# A nanobody against a YolD-like protein, mutation by mutation

Our target is a YolD-like family protein from Paenibacillus: MAAVPKPSKSKQTENIRPKLDEFTQEEIAEKLREAQESHKPIFISAWRREPFKGEVIELDGQTQRIHIRRGYDDTVKIPFKDILKVDDPGE

Our starting nanobody is: EVQLVESGGGLVQPGGSLTLSCAASGFTISGLNMAWYRQAPGKKRELVAFISIGGSAKYMDSVKGRFTISRDNAKNSVYLQMNSLRAEDTAVYYCAALPSSPLSRSWGQGTLVTVSS

Computed backbone of the complex, before any changes:
Amino acid sequence: MAAVPKPSKSKQTENIRPKLDEFTQEEIAEKLREAQESHKPIFISAWRREPFKGEVIELDGQTQRIHIRRGYDDTVKIPFKDILKVDDPGE
Amino acid sequence: EVQLVESGGGLVQPGGSLTLSCAASGFTISGLNMAWYRQAPGKKRELVAFISIGGSAKYMDSVKGRFTISRDNAKNSVYLQMNSLRAEDTAVYYCAALPSSPLSRSWGQGTLVTVSS
């Protein structure tokens, strides 16, 4: 009988969204608010995406999405619930 | 009406102590995580302390060992005991109930803590 390994919740290789606790979600939200106010780029890890760098241009409370500009004419909208981690861009 | 009302702020000397209170009305806090935030003039708002439904607490590094968050579900209230206060603790302090949507969190008036000689 083979055991079925369960991947770490931090791994983003499966079709199951990792579950974050509420403290972590509050920290992420505050980092996003900070980044919007400062206009500084951040490094974003999100479910089912390669991590990327961008500037937060809008936090849309109605749709619960963040709008991130990644480059010239390149803006994406990501559901807040998909964001797993926000870091400094490593500069 | 759903409300969180912060109180207990004031002027205190460095090294002093102060207890903040947060009274909830219109809803029951017993099923919710709760938190304290603060915002100093010209600074970004920051998460200060968190208390889970079960009473487990977490703190920002600069207040660990000096601040204690607690809850009293029978009084529908949350508290922040602040000891060994420093000038850098000067801020308006806000109470929040979680899990309202983090992107949509609105803030009340808060309670002002001033640490000054």

Let's look at the site, numbering each chain sequentially rather than by antibody convention. The target presents a largely acidic helix carrying E22, F23, E26 and R33. Binder N33 and Y37 hydrogen-bond to its glutamates, while binder L47, F50 and K58 gather around target F23. Next door, the CDR3 loop reaches target Q64, I66 and F80.

Every complex here is a computed model, and every binding outcome a prediction drawn from it.

## S104F

We begin in CDR3, where S104 only grazes target G61 and Q64. With phenylalanine there, the candidate scores about level with the start, which we keep. The ring rests on target G61, but that extra contact appears to be worth little.

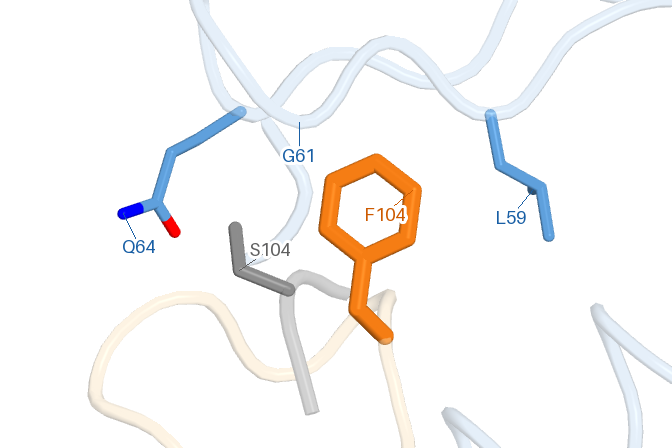
S104F beside target L59, G61 and Q64, with the old side chain gray, the new one orange and target residues blue. Each close-up shows one of several predicted models, with close polar atoms joined by dashes; some don't hold up in repeat predictions, and the text doesn't count them.

## R105Y

CDR3's R105 forms a salt bridge with target E26 but sits near the positive target R33. Tyrosine leaves the ranking essentially unchanged, so arginine stays. The tyrosine lies against R33 and hydrogen-bonds to it, perhaps making up for the lost bridge.

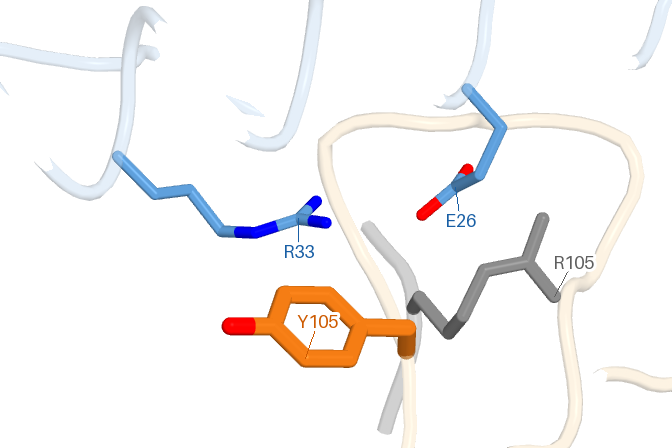
R105Y with target E26 and R33.

## K58Q and S101D

In CDR2, K58 leans on target F23; in CDR3, S101 hydrogen-bonds to target Q64. Mutating both gives a candidate that scores above the start and becomes the best design so far. Q58 still meets F23, D101 only brushes the target, and binder L103 gains target L59. Removing a positive charge or reseating the loop might help, but we can't separate the mutations.

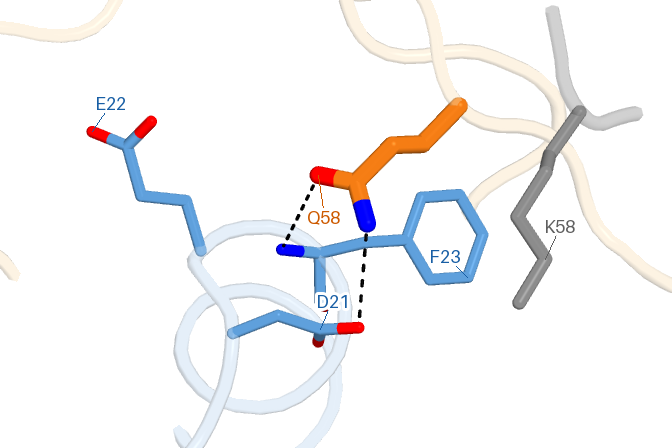
K58Q with target D21, E22 and F23.

## Q58N, L98F and P102V

Binder Q58 touches target F23, and CDR3's L98 touches target E26. Binder P102 sits on target Q64 and F80, its backbone bonded to target R33. This candidate scores below the best design so far. N58 and F98 keep their partners, but V102 retains only a backbone bond to Q64, and binder N33 and K44 lose polar contacts, suggesting a shifted fit.

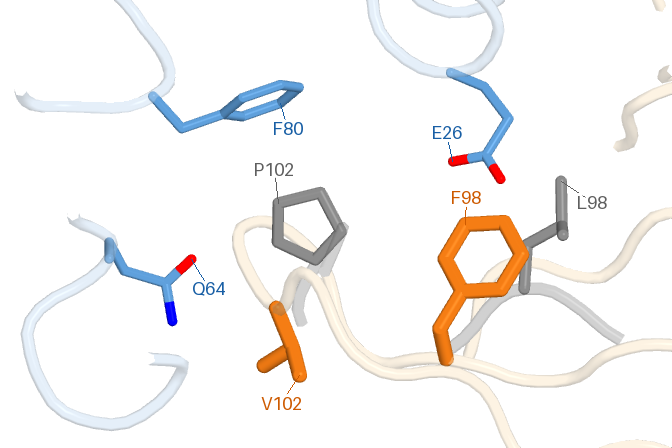
P102V and L98F with target E26, Q64 and F80.

## L103K

L103, in CDR3, nestles among target L59, Q64, I66 and F80. What does lysine do there? It scores about the same, and we keep leucine. Only the L59 contact survives, so the contacts don't explain this tolerance.

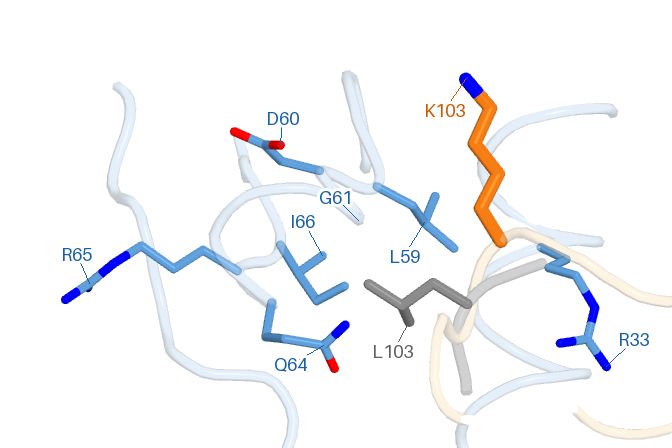
L103K with target R33, L59, Q64, I66 and their neighbors.

## S104E and R105W

Binder S104 hardly reaches target R33, while R105 lies against it and pairs with target E26. Together, these mutations score below the best design so far. E104 meets target G61 and W105 covers R33, but the E26 bridge goes and binder L103 leaves target L59. Those losses may outweigh the new contacts.

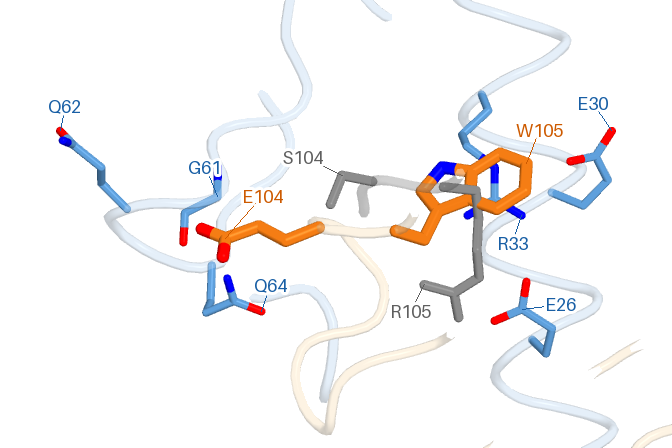
R105W and S104E with target E26, E30, R33, G61, Q62 and Q64.

## S100P

CDR3's S100 makes only glancing contact with target Q64. Proline scores on a par with serine and isn't carried forward. It finds no lasting partner, and the loop seems to tolerate a stiffer backbone here.

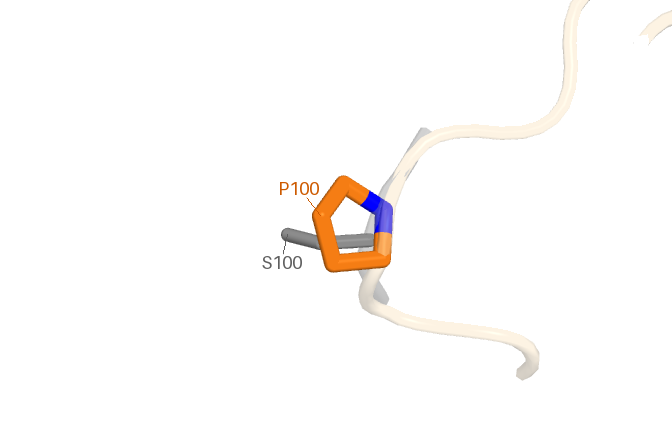
S100P, with no target residue near enough to draw.

## Q58I, L98K and R105E

Binder Q58 rests on target F23, L98 and R105 both engage target E26, and R105 also touches target R33. The candidate scores far below the best design so far. The model can't place it reliably, so we have no contacts to read. A glutamate facing the acidic helix is one possible cause, though any of the mutations could contribute.

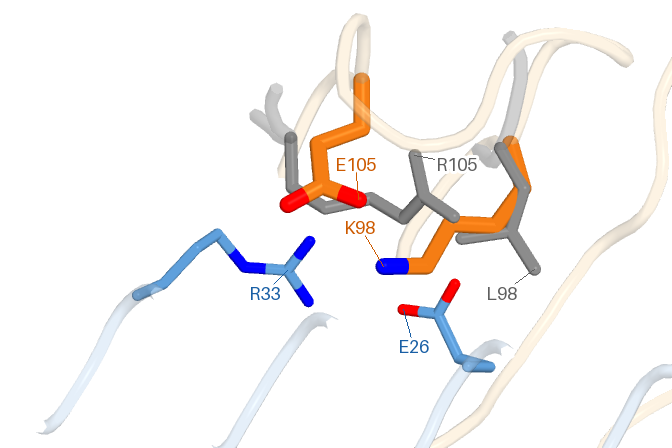
R105E and L98K laid onto the earlier design's pose, with target E26 and R33.

## Y59F and L103I

The binder's Y59, in CDR2, skims target F23, while L103 contacts target L59, Q64, I66 and F80. We get a near tie with the best design so far, and keep neither mutation. I103 holds L59 and I66 and takes over binder P102's backbone bond to target R33, possibly an even trade.

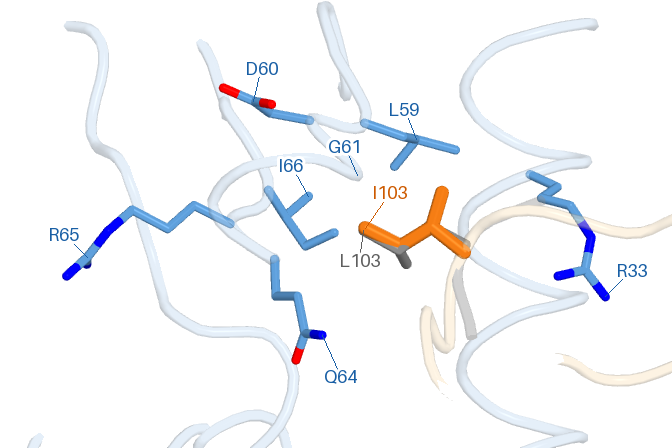
L103I with target R33, L59, Q64, I66 and their neighbors.

## D101Y

Binder D101 lies at the edge of contact with target G61 and Q64. Tyrosine scores far below it, and no dependable pose emerges. Perhaps the ring is too bulky for this part of the loop: a residue can touch very little and still matter.

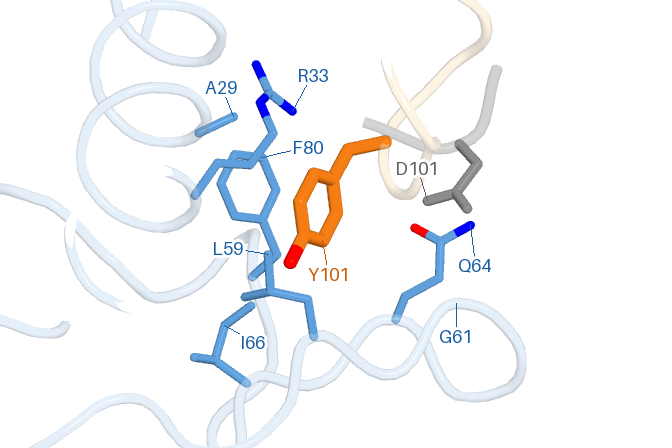
D101Y with target A29, R33, L59, G61, Q64, I66 and F80.

## P102T

Back to binder P102, with its backbone bond to target R33 and its contacts with target Q64 and F80. Threonine scores above proline, giving us a new best design so far. T102 itself scarcely touches the target; binder L103 now makes the R33 bond, while losing target I66. Releasing proline's constraint may let this version of the loop settle better.

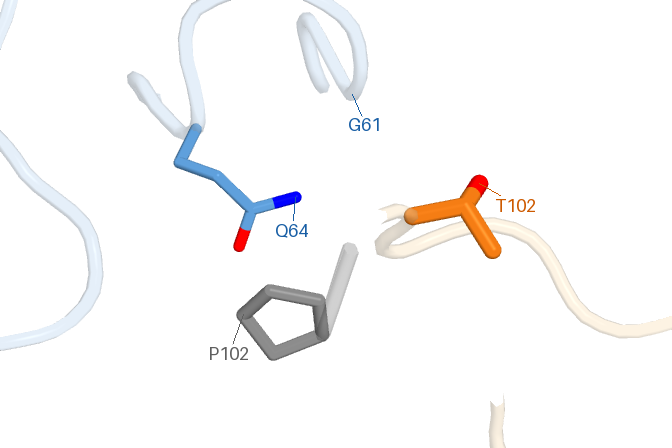
P102T with target G61 and Q64, the old binder laid onto the new pose.

## R105G

Binder R105 still bridges to target E26 and lies against target R33. Removing its side chain scores about even, and the mutation isn't kept. Glycine makes no steady contact, but binder F50 picks up E26 and binder W107 picks up R33, which may compensate.

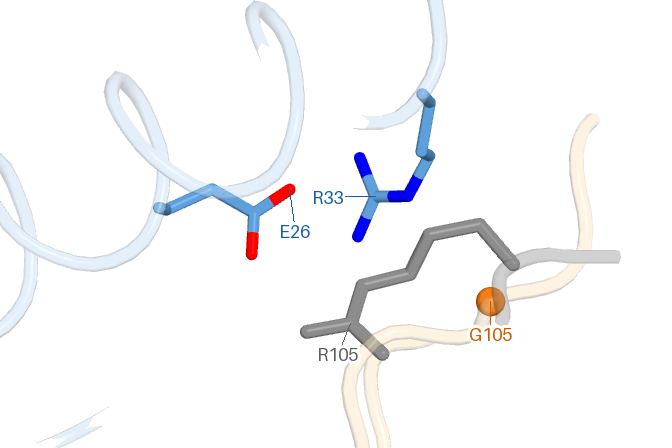
R105G with target E26 and R33.

## L103I

Binder L103 now touches target L59 and F80, its backbone bonded to target R33. Isoleucine scores far below the best design so far. Yet it keeps those contacts and adds target I66 and Q64, so contacts don't explain the drop. Earlier it was tolerated alongside P102 and Y59F; its branching near the backbone may be awkward beside the similarly branched T102.

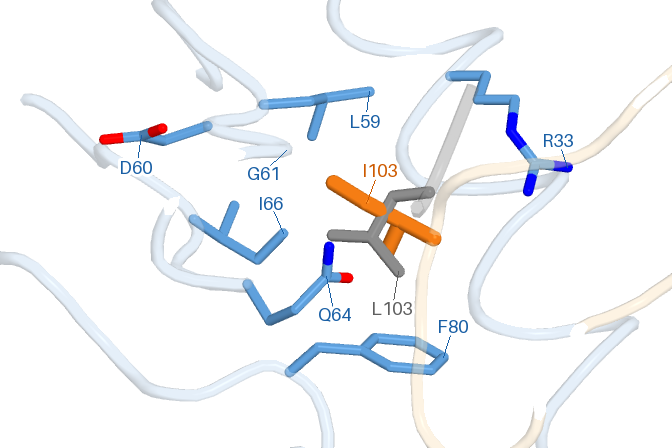
L103I with target R33, L59, D60, G61, Q64, I66 and F80.

## T102Q

Binder T102 only brushes target G61 and Q64. The glutamine candidate scores below the best design so far. Q102 gains target F80 and a backbone bond to target R33, so the cost may lie in loop shape instead of lost contact.

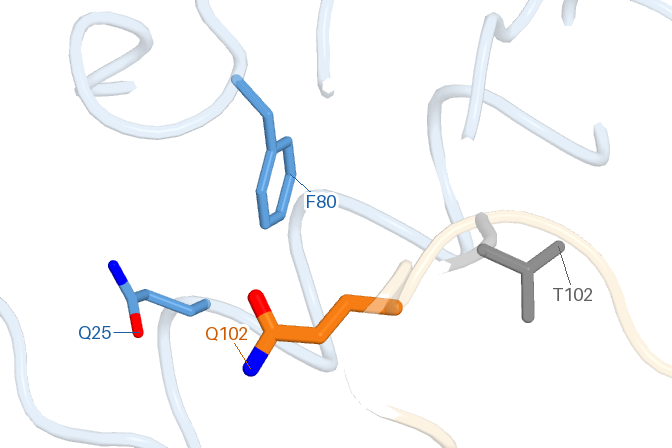
T102Q with target Q25 and F80, the old binder laid onto the new pose.

## Y59I and L103Q

Here we mutate binder Y59, which grazes target F23, and L103, which engages target R33, L59 and F80. The result scores far below the best design so far, with no trustworthy pose. A polar amide may suit this greasy patch poorly, but lysine was tolerated in the earlier loop, and Y59I could also be responsible.

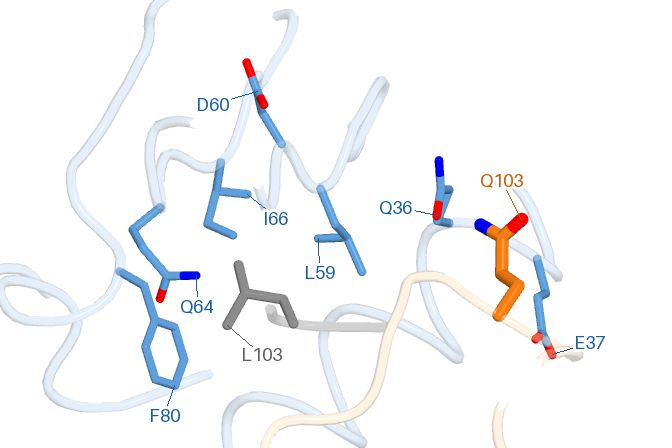
L103Q laid onto the earlier design's pose, with target L59, Q64, I66, F80 and nearby residues.

## Y59H and D101Y

Both binder residues touch lightly, Y59 at target F23 and D101 at target G61 and Q64. This pair scores far below the best design so far. H59 still skims F23, and Y101 only grazes target Q25, Q64 and F80. Given its earlier showing alone, tyrosine is the likelier cause.

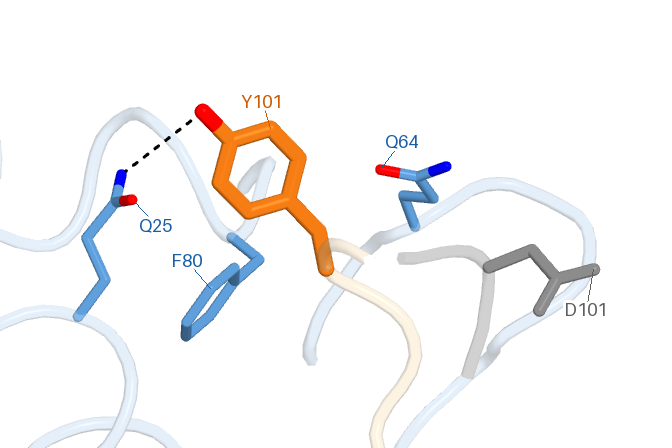
D101Y with target Q25, Q64 and F80, the old binder laid onto the new pose.

## L103I and R105D

Binder L103 meets target R33, L59 and F80, and R105 pairs with target E26. Mutated together, they score far below the best design so far. D105 bridges to R33 but faces the like charge of E26, while I103 touches target A29, L59, Q64 and F80. Since L103I alone was already very costly, we can't assign the drop to aspartate.

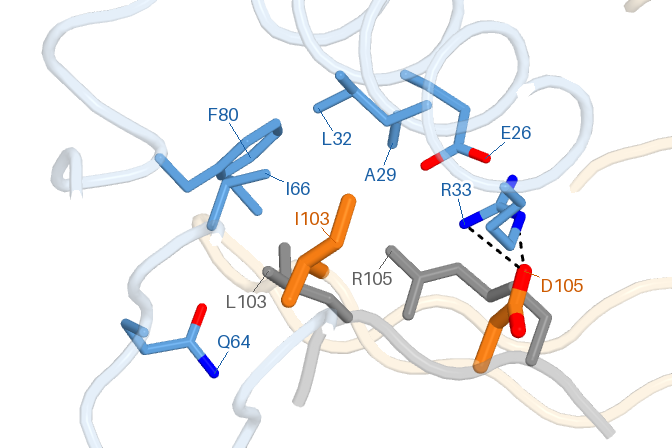
L103I and R105D with target E26, A29, L32, R33, Q64, I66 and F80.

## T102P, L103F and S104K

Now three CDR3 neighbors change. T102 grazes target G61 and Q64, L103 engages target R33, L59 and F80, and S104 has no steady partner. The candidate scores above the best design so far, and we keep all three mutations. P102 sits on Q64 and F80 again, F103 spreads across target L59, D60, G61, Q64, I66 and F80, and K104 finds no lasting contact. The aromatic ring plausibly fills this patch better, though no candidate isolates it.

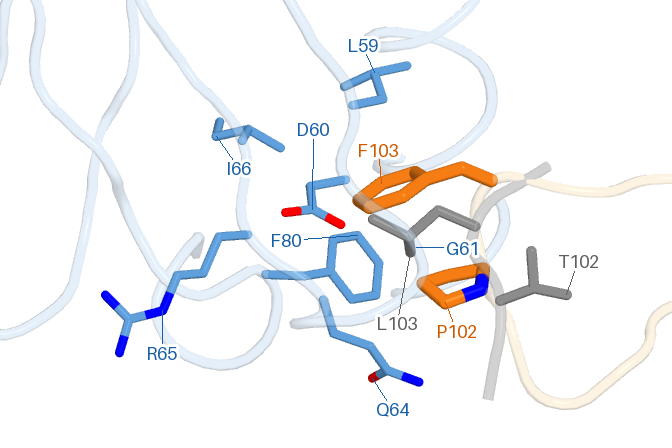
L103F and T102P with target L59, D60, G61, Q64, R65, I66 and F80.

## What this target wants

That candidate is our overall best: EVQLVESGGGLVQPGGSLTLSCAASGFTISGLNMAWYRQAPGKKRELVAFISIGGSAQYMDSVKGRFTISRDNAKNSVYLQMNSLRAEDTAVYYCAALPSDPFKRSWGQGTLVTVSS

It carries K58Q, S101D, L103F and S104K, has a confidently modeled interface, and scores far above the start in predicted binding.

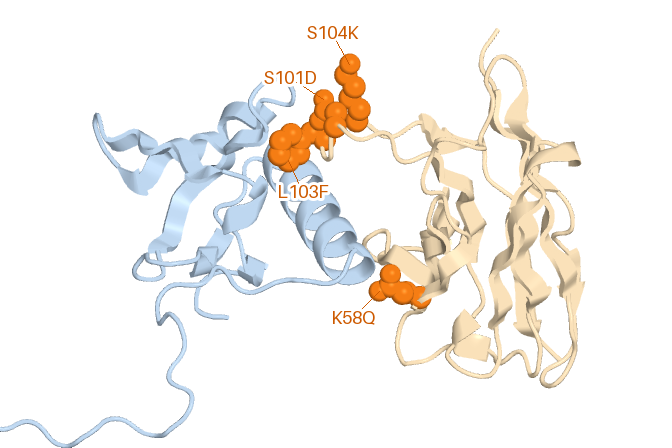
The final complex, target pale blue and binder pale orange, with side chains that differ from the start as orange spheres.

The predictions favor a binder that covers two surfaces. Along the helix, binder L47, F50 and Q58 surround target F23, and L98 rests on target E26. Binder N33 and Y37 offer hydrogen bonds to the glutamates, while K44, R45 and R105 form salt bridges with target E34, E30 and E26, respectively. Most of these positions were never varied, and R105 can give way to tyrosine or glycine at little predicted cost.

At the target's L59, I66 and F80 patch, the favored arrangement is an aromatic binder residue at 103, preceded by a small aspartate and a proline. With leucine at 103, threonine is preferred at 102, so judge these neighbors together.

The predictions argue against tyrosine at 101 and isoleucine at 103 beside T102. They also give no support to an acid at 105, though that appears only in combinations. Above all, they favor a CDR3 loop that fits as a whole, since added contacts alone often bring no gain.